Tuning a minibinder against a PilT domain protein

An aspartate on a helix of the target, a PilT domain protein from Cytophagales, stands out as the only acidic residue in a site made mostly of loops. The starting design is a helical minibinder of 66 residues. All structures and outcomes here are computed, and none has been tested in the laboratory.

Target sequence: MITVTKPALLCDTGLLSRVFLAKSPFLEAYQTAIEQFQETISTAVFIELQHWLLIQRGLAMPISRAEYDRHRKRLDNYIVLNSDGVSEQALGVARRWPDTGVGDAYTIGTALVFDVPVFTLNPKHFERVKGITLYRPDNYQELLQSTKRT

Starting binder: DEAEFNNIIMILNSLADRSDRPLRERIERRIRRIRSSPGMTLEEAVAIGEEVVEEFKEYLERRRRR

Predicted structure:
């Protein structure tokens, strides 16, 4: 639910794809976070999640059309943070750390421009950037270990 | 209060960016009113923000049905 009274929290694709699939322990950690924060995404994450949903329709065991429609509606209701200067900040990150993917660089750039904390399951690329604050729930280490499973 | 006003404006700008021209212009007028009204209380700004959120939800429903 969109609210104007909670401080913003920038969520990335890795987290939200798992939340959309209702995977524990990611769903529960996300639900706890959005009790305190207004969930937001970068333009890169918005595009990545739309593309990711199309991929889910193309799998051998695809999500249903009804499930796809629900997720698309959910995604359309996200607050997308964008401003002049985000791409410049993202470029600065990518230049200094070339191993940063374009999507992560853009989300980092967004967090720098808006001065909002980031909820990510890949903290390595974010925490090295001066000015970035990460949201770390109590079970954050469990979340990180869970992402390593294939 | 300043941080809270800035949060409201940030969210309203995001909604405006995703809106068609008529809705975007209405949201932008509200943003200017919030910024230019030194006597506005936080409660008043929140009420304005909630009106915009409802207008945006209605806009999304119309757009989806096309």
């Amino acid at each position: 639910m969109i609210t104007v009274t909670k401080p913003a929290l920038l969520c990335d694709t890795g987290l939200l794809s798992r939340v959309f699939l209702a995977k524990s322990p990611f769903l529960e950690a996300y639900q706890t976070a959005i009790e305190q924060f207004q969930e937001t995404i970068s333009t890169a994450v918005f595009i990545e999640l739309q593309h990711w949903l199309l991929i889910q329709r193309g799998l051998a065991m695809p999500i249903s059309r009804a499930e796809y429609d629900r997720h698309r509606k959910r995604l359309d209701n996200y607050i997308v943070l964008n401003s002049d200067g985000v791409s410049e900040q993202a470029l600065g990150v990518a230049r200094r750390w070339p191993d940063t993917g374009v999507g992560d660089a853009y989300t980092i750039g967004t967090a720098l421009v808006f001065d909002v904390p980031v909820f990510t399951l890949n903290p390595k690329h974010f925490e090295r950037v001066k000015g970035i604050t990460l949201y770390r729930p109590d079970n954050y280490q469990e979340l990180l270990q869970s992402t390593k499973r294939t | 209060d300043e941080a809270e006003f800035n949060n409201i404006i940030m969210i309203l700008n995001s909604l405006a960016d995703r809106s068609d021209r008529p809705l975007r212009e209405r949201i932008e007028r509200r943003i200017r009113r919030i910024r230019s009204s030194p006597g506005m209380t936080l409660e008043e700004a929140v009420a304005i923000g909630e009106e915009v959120v409802e207008e945006f939800k209605e806009y999304l429903e119309r757009r989806r049905r096309r």

Each design alters the parent, the best binder so far, and substitutions always refer to the binder.

1. What does N7→Y + I11→Y do in helix 1? Prediction: the pair is expected to hurt. In the parent, N7 hydrogen-bonds to the backbone of target V4 and K6, while I11 packs against target V4 and I79. The variant cannot be placed reliably. The rings may be too bulky, though neither can be blamed alone.

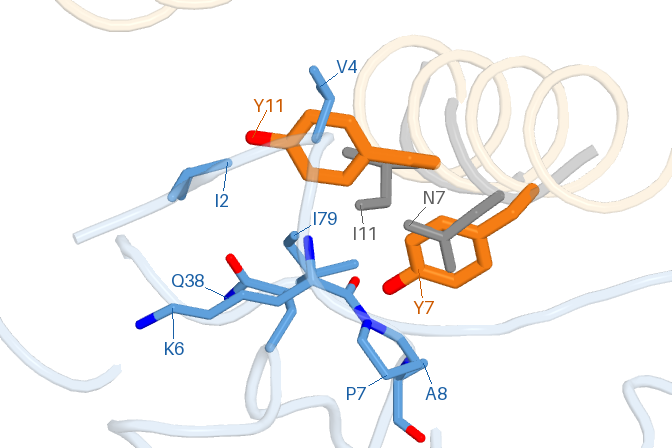
N7→Y + I11→Y overlaid on the parent's pose near target V4, K6 and I79, with old side chains gray, new ones orange and target residues blue. The close-ups each come from a single predicted structure, whose polar contacts are dashed; the discussion ignores those that don't recur across predictions.

2. How does E61→V fare in helix 3? Prediction: the modelled interface deteriorates. Binder E61 has no consistent target contact here, yet with valine the binder's position becomes uncertain. The contacts do not explain this, although lost charge or valine's weaker preference for helices could contribute.

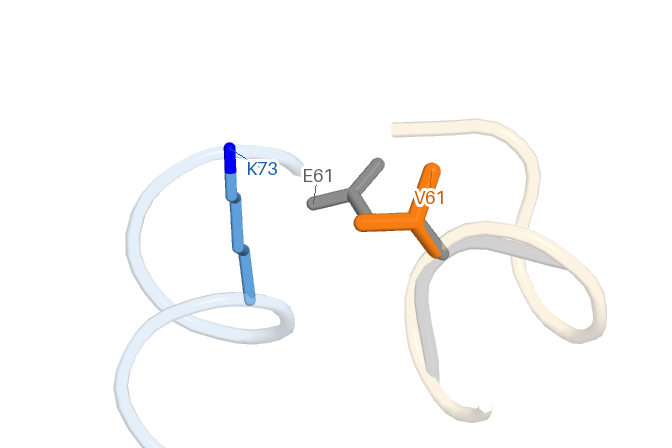
E61→V on the parent's pose, beside target K73.

3. What follows from R18→V + R64→D? Prediction: this is expected to hurt. Binder R18 hydrogen-bonds to the backbone of target D76 and Y78, and binder R64 forms a salt bridge with D76. No dependable pose emerges for the variant. Valine's side chain cannot make those bonds, and aspartate would plausibly repel D76.

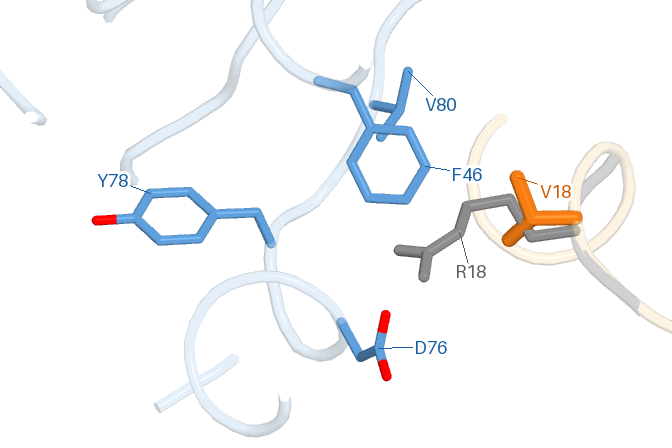
R18→V on the parent's pose, with target F46, D76, Y78 and V80.

4. Does E50→N in helix 3 make a difference? Prediction: the modelled interface improves, and this design becomes the parent. The glutamate has no regular partner, and the asparagine only brushes target V4, while binder I11 loses its packing against target I79. These contacts leave the gain unexplained.

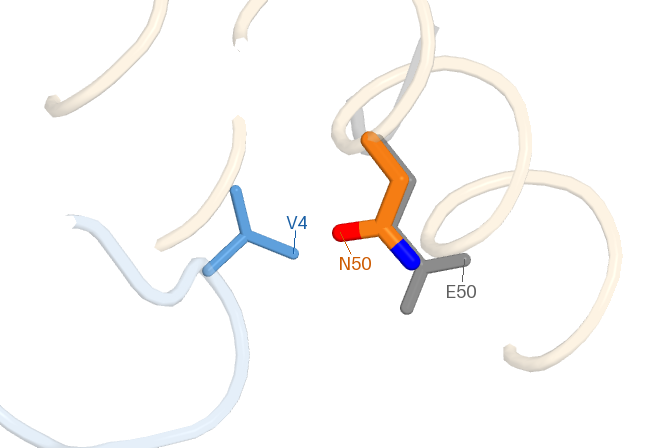
E50→N beside target V4.

5. What happens with M10→R in helix 1? Prediction: the modelled interface deteriorates sharply. Methionine rests against target L81 and F114, whereas the arginine variant finds no convincing placement. This hydrophobic patch probably accommodates a flexible nonpolar chain much better than a charge.

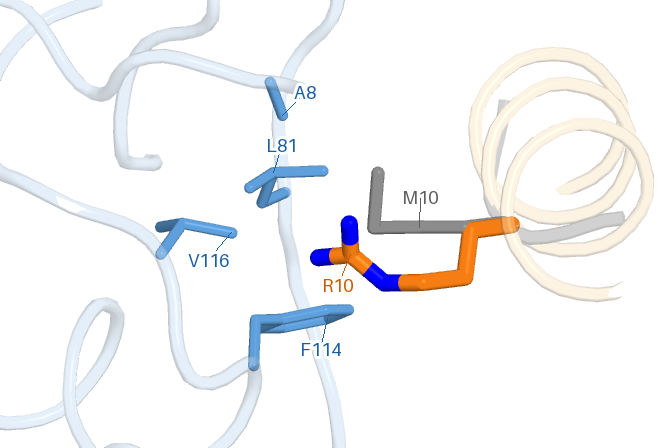
M10→R on the parent's pose, near target L81, F114 and V116.

6. How about R18→L + E61→P? Prediction: the combination is expected to hurt badly. Binder R18 bonds to the backbone of target D76 and Y78, and in this parent E61 forms a salt bridge with target K73. Neither replacement can supply those interactions, and the pose becomes unreliable. Proline may also distort helix 3.

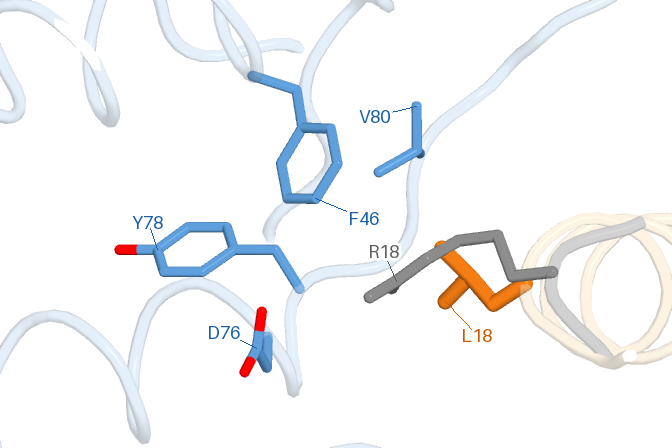
R18→L on the parent's pose, near target D76, Y78 and V80.

7. Where does I11→D + R18→Y lead? Prediction: to a large deterioration of the modelled interface. The parent sets I11 against target V4 and R18 against the target backbone, but the variant has no clear placement. A carboxylate beside nonpolar V4 is probably costly, and tyrosine cannot reproduce arginine's array of hydrogen-bond donors. Either could be responsible.

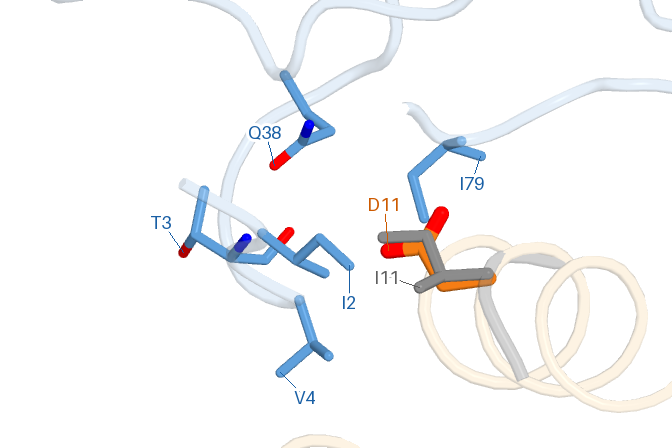
I11→D on the parent's pose, near target I2, V4 and I79.

8. What comes of D17→Q + L60→Q? Prediction: the pair is expected to help, and both are carried forward. In helix 1, D17 only grazes target N82, while Q17 hydrogen-bonds to its backbone. In helix 3, L60 lies against target N77, while Q60 packs against target D76 and bonds to its backbone. Glutamine's reach and amide group seem to suit these backbone sites, though the two contributions cannot be separated.

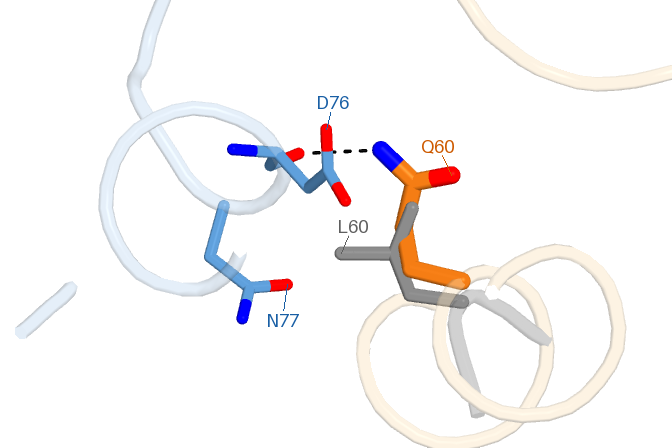
L60→Q with target D76 and N77.

9. How does the binder respond to N7→Y + R18→M? Prediction: its modelled interface deteriorates greatly. Both original residues hydrogen-bond to the target backbone, N7 at V4 and K6, R18 at D76 and Y78. The variant's position is unresolved, plausibly because helix 1 loses two polar anchors at once.

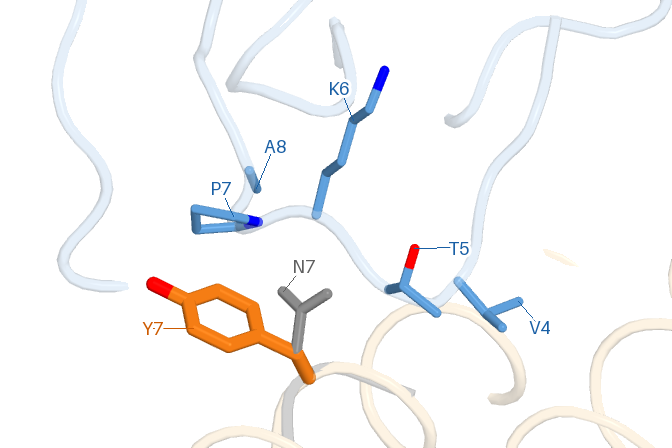
N7→Y on the parent's pose, along target V4 through A8.

10. What is the effect of S14→A + K57→L? Prediction: the modelled interface improves, giving a new parent. Binder S14 hydrogen-bonds to the backbone of target V80, whereas alanine sits lightly by target I79, V80 and L81. Binder L57 packs against target N77, which lysine hardly reaches. Elsewhere, binder L15 and Q60 lose packing against target I79 and D76, respectively. Leucine's contact, alanine's preference for helices, or both may outweigh the losses.

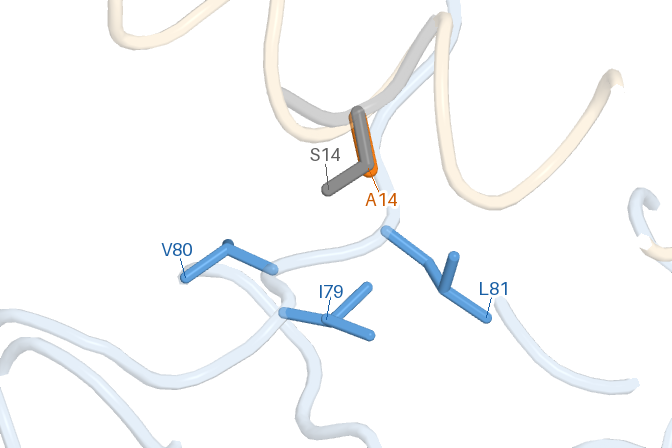
S14→A beside target I79, V80 and L81.

11. What does L15→Y bring to helix 1? Prediction: it is expected to hurt severely. Leucine only skims target I2 and I79, while tyrosine packs against both and hydrogen-bonds to the backbone of target N77. However, binder V46 loses its packing against target T5. The ring may shift the binder's seating, so local gains need not benefit the whole interface.

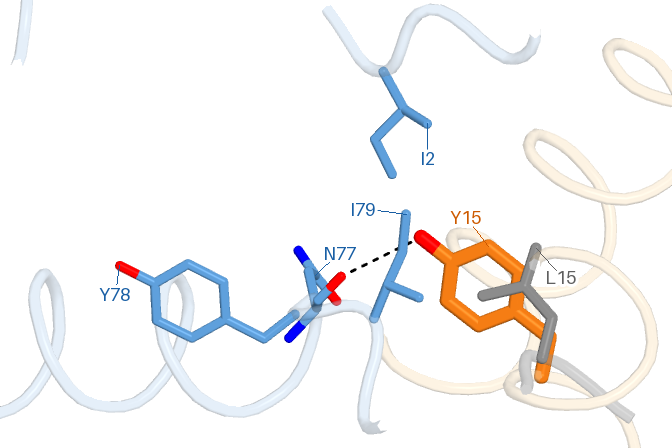
L15→Y among target I2, N77, Y78 and I79.

12. And F56→W in helix 3? Prediction: this substitution is expected to help, and it joins the parent. Phenylalanine makes only glancing contact with target I2 and D76, whereas tryptophan packs against target I2 and N77. Its larger ring appears to span a gap that the smaller one leaves open.

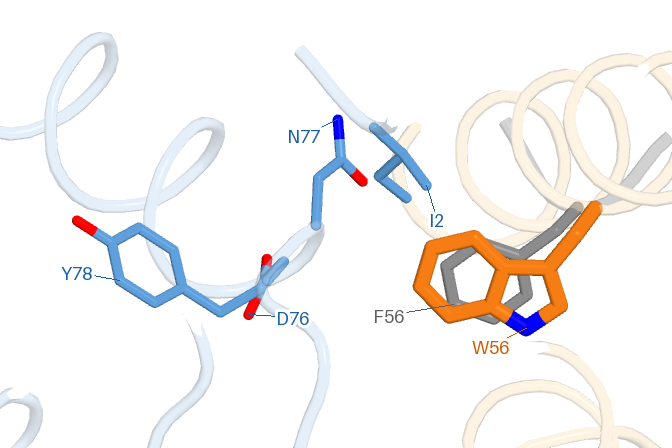
F56→W with target I2, D76, N77 and Y78.

13. How does V46→A + Q60→M compare? Prediction: the modelled interface is about the same, so the parent stays. Alanine trades valine's packing against target T5 for faint contact with target V4 and T5. Methionine replaces glutamine's hydrogen bond to target D76 with packing. The effects may be small, or they may cancel.

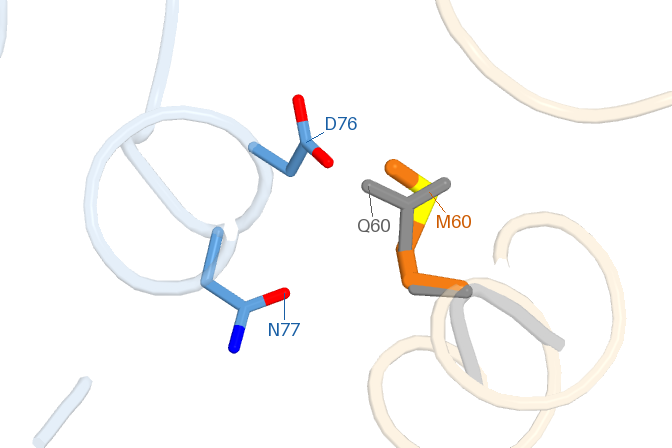
Q60→M beside target D76 and N77.

14. What about V46→I in helix 3? Prediction: little change is expected, and the parent is retained. Both side chains rest against target T5, so the extra carbon seems to add nothing useful.

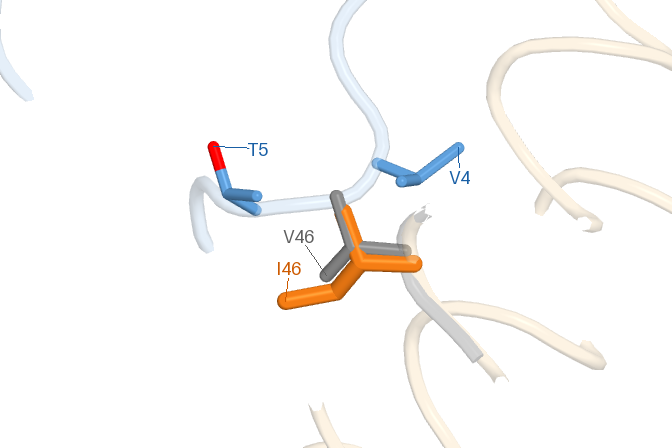
V46→I near target V4 and T5.

15. What results from I8→W + G49→W? Prediction: the modelled interface deteriorates steeply. Binder I8 in helix 1 packs against target V4, which binder G49 in helix 3 just touches. With two tryptophans there is no trustworthy pose, suggesting too little room around V4 for one or both rings.

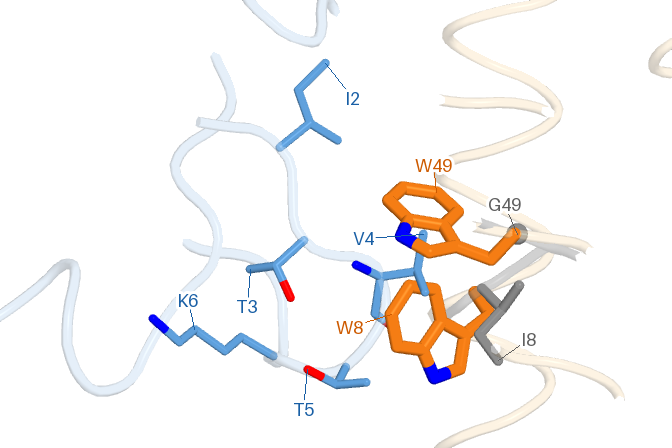
I8→W + G49→W on the parent's pose, along target I2 through K6.

16. Does I11→M alter the picture? Prediction: the modelled interface holds roughly level, and the substitution is not kept. In this parent, isoleucine packs against target V4 and I79. Methionine keeps I79 and exchanges V4 for target A8 and Q38, apparently an even trade.

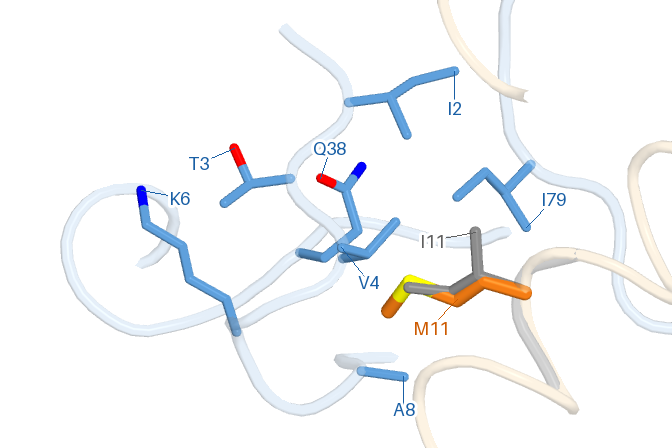
I11→M among target V4, A8, Q38 and I79.

The best binder is design 12, which carries S14→A + D17→Q + E50→N + F56→W + K57→L + L60→Q. Its interface is predicted with confidence and is greatly improved over the start.

Final binder: DEAEFNNIIMILNALAQRSDRPLRERIERRIRRIRSSPGMTLEEAVAIGNEVVEEWLEYQERRRRR

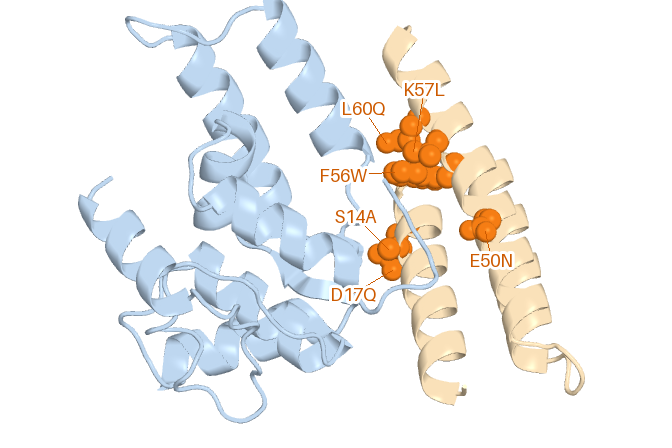
The final complex, with the target pale blue, the binder pale orange and side chains that differ from the start as orange spheres.

The predictions favor a binder that hydrogen-bonds to the target's backbone and covers the nonpolar patches in between. In helix 1, the amide of N7 bonds to target V4, K6 and A8, that of Q17 to target N82, and the guanidinium of R18 to target D76 and Y78. Medium-sized hydrophobic side chains at binder positions 8, 10 and 11 cover target V4, I79, L81, F114 and V116, with isoleucine or methionine serving at 11. Alanine fits at 14.

In helix 3, they favor V53, W56 and L57 packed over target I2 and N77, with polar Q60 and charged E61 and R64 engaging target K73 and D76. Asparagine is preferred to glutamate at binder position 50, while position 46 accepts valine or isoleucine.

The predictions disfavor arginine at binder position 10, tyrosine at 15 and valine at 61. Designs that replace binder N7 or R18, or put large rings or an aspartate against target V4, also fare poorly, as do those with proline at 61 or aspartate at 64, although that evidence comes entirely from paired substitutions.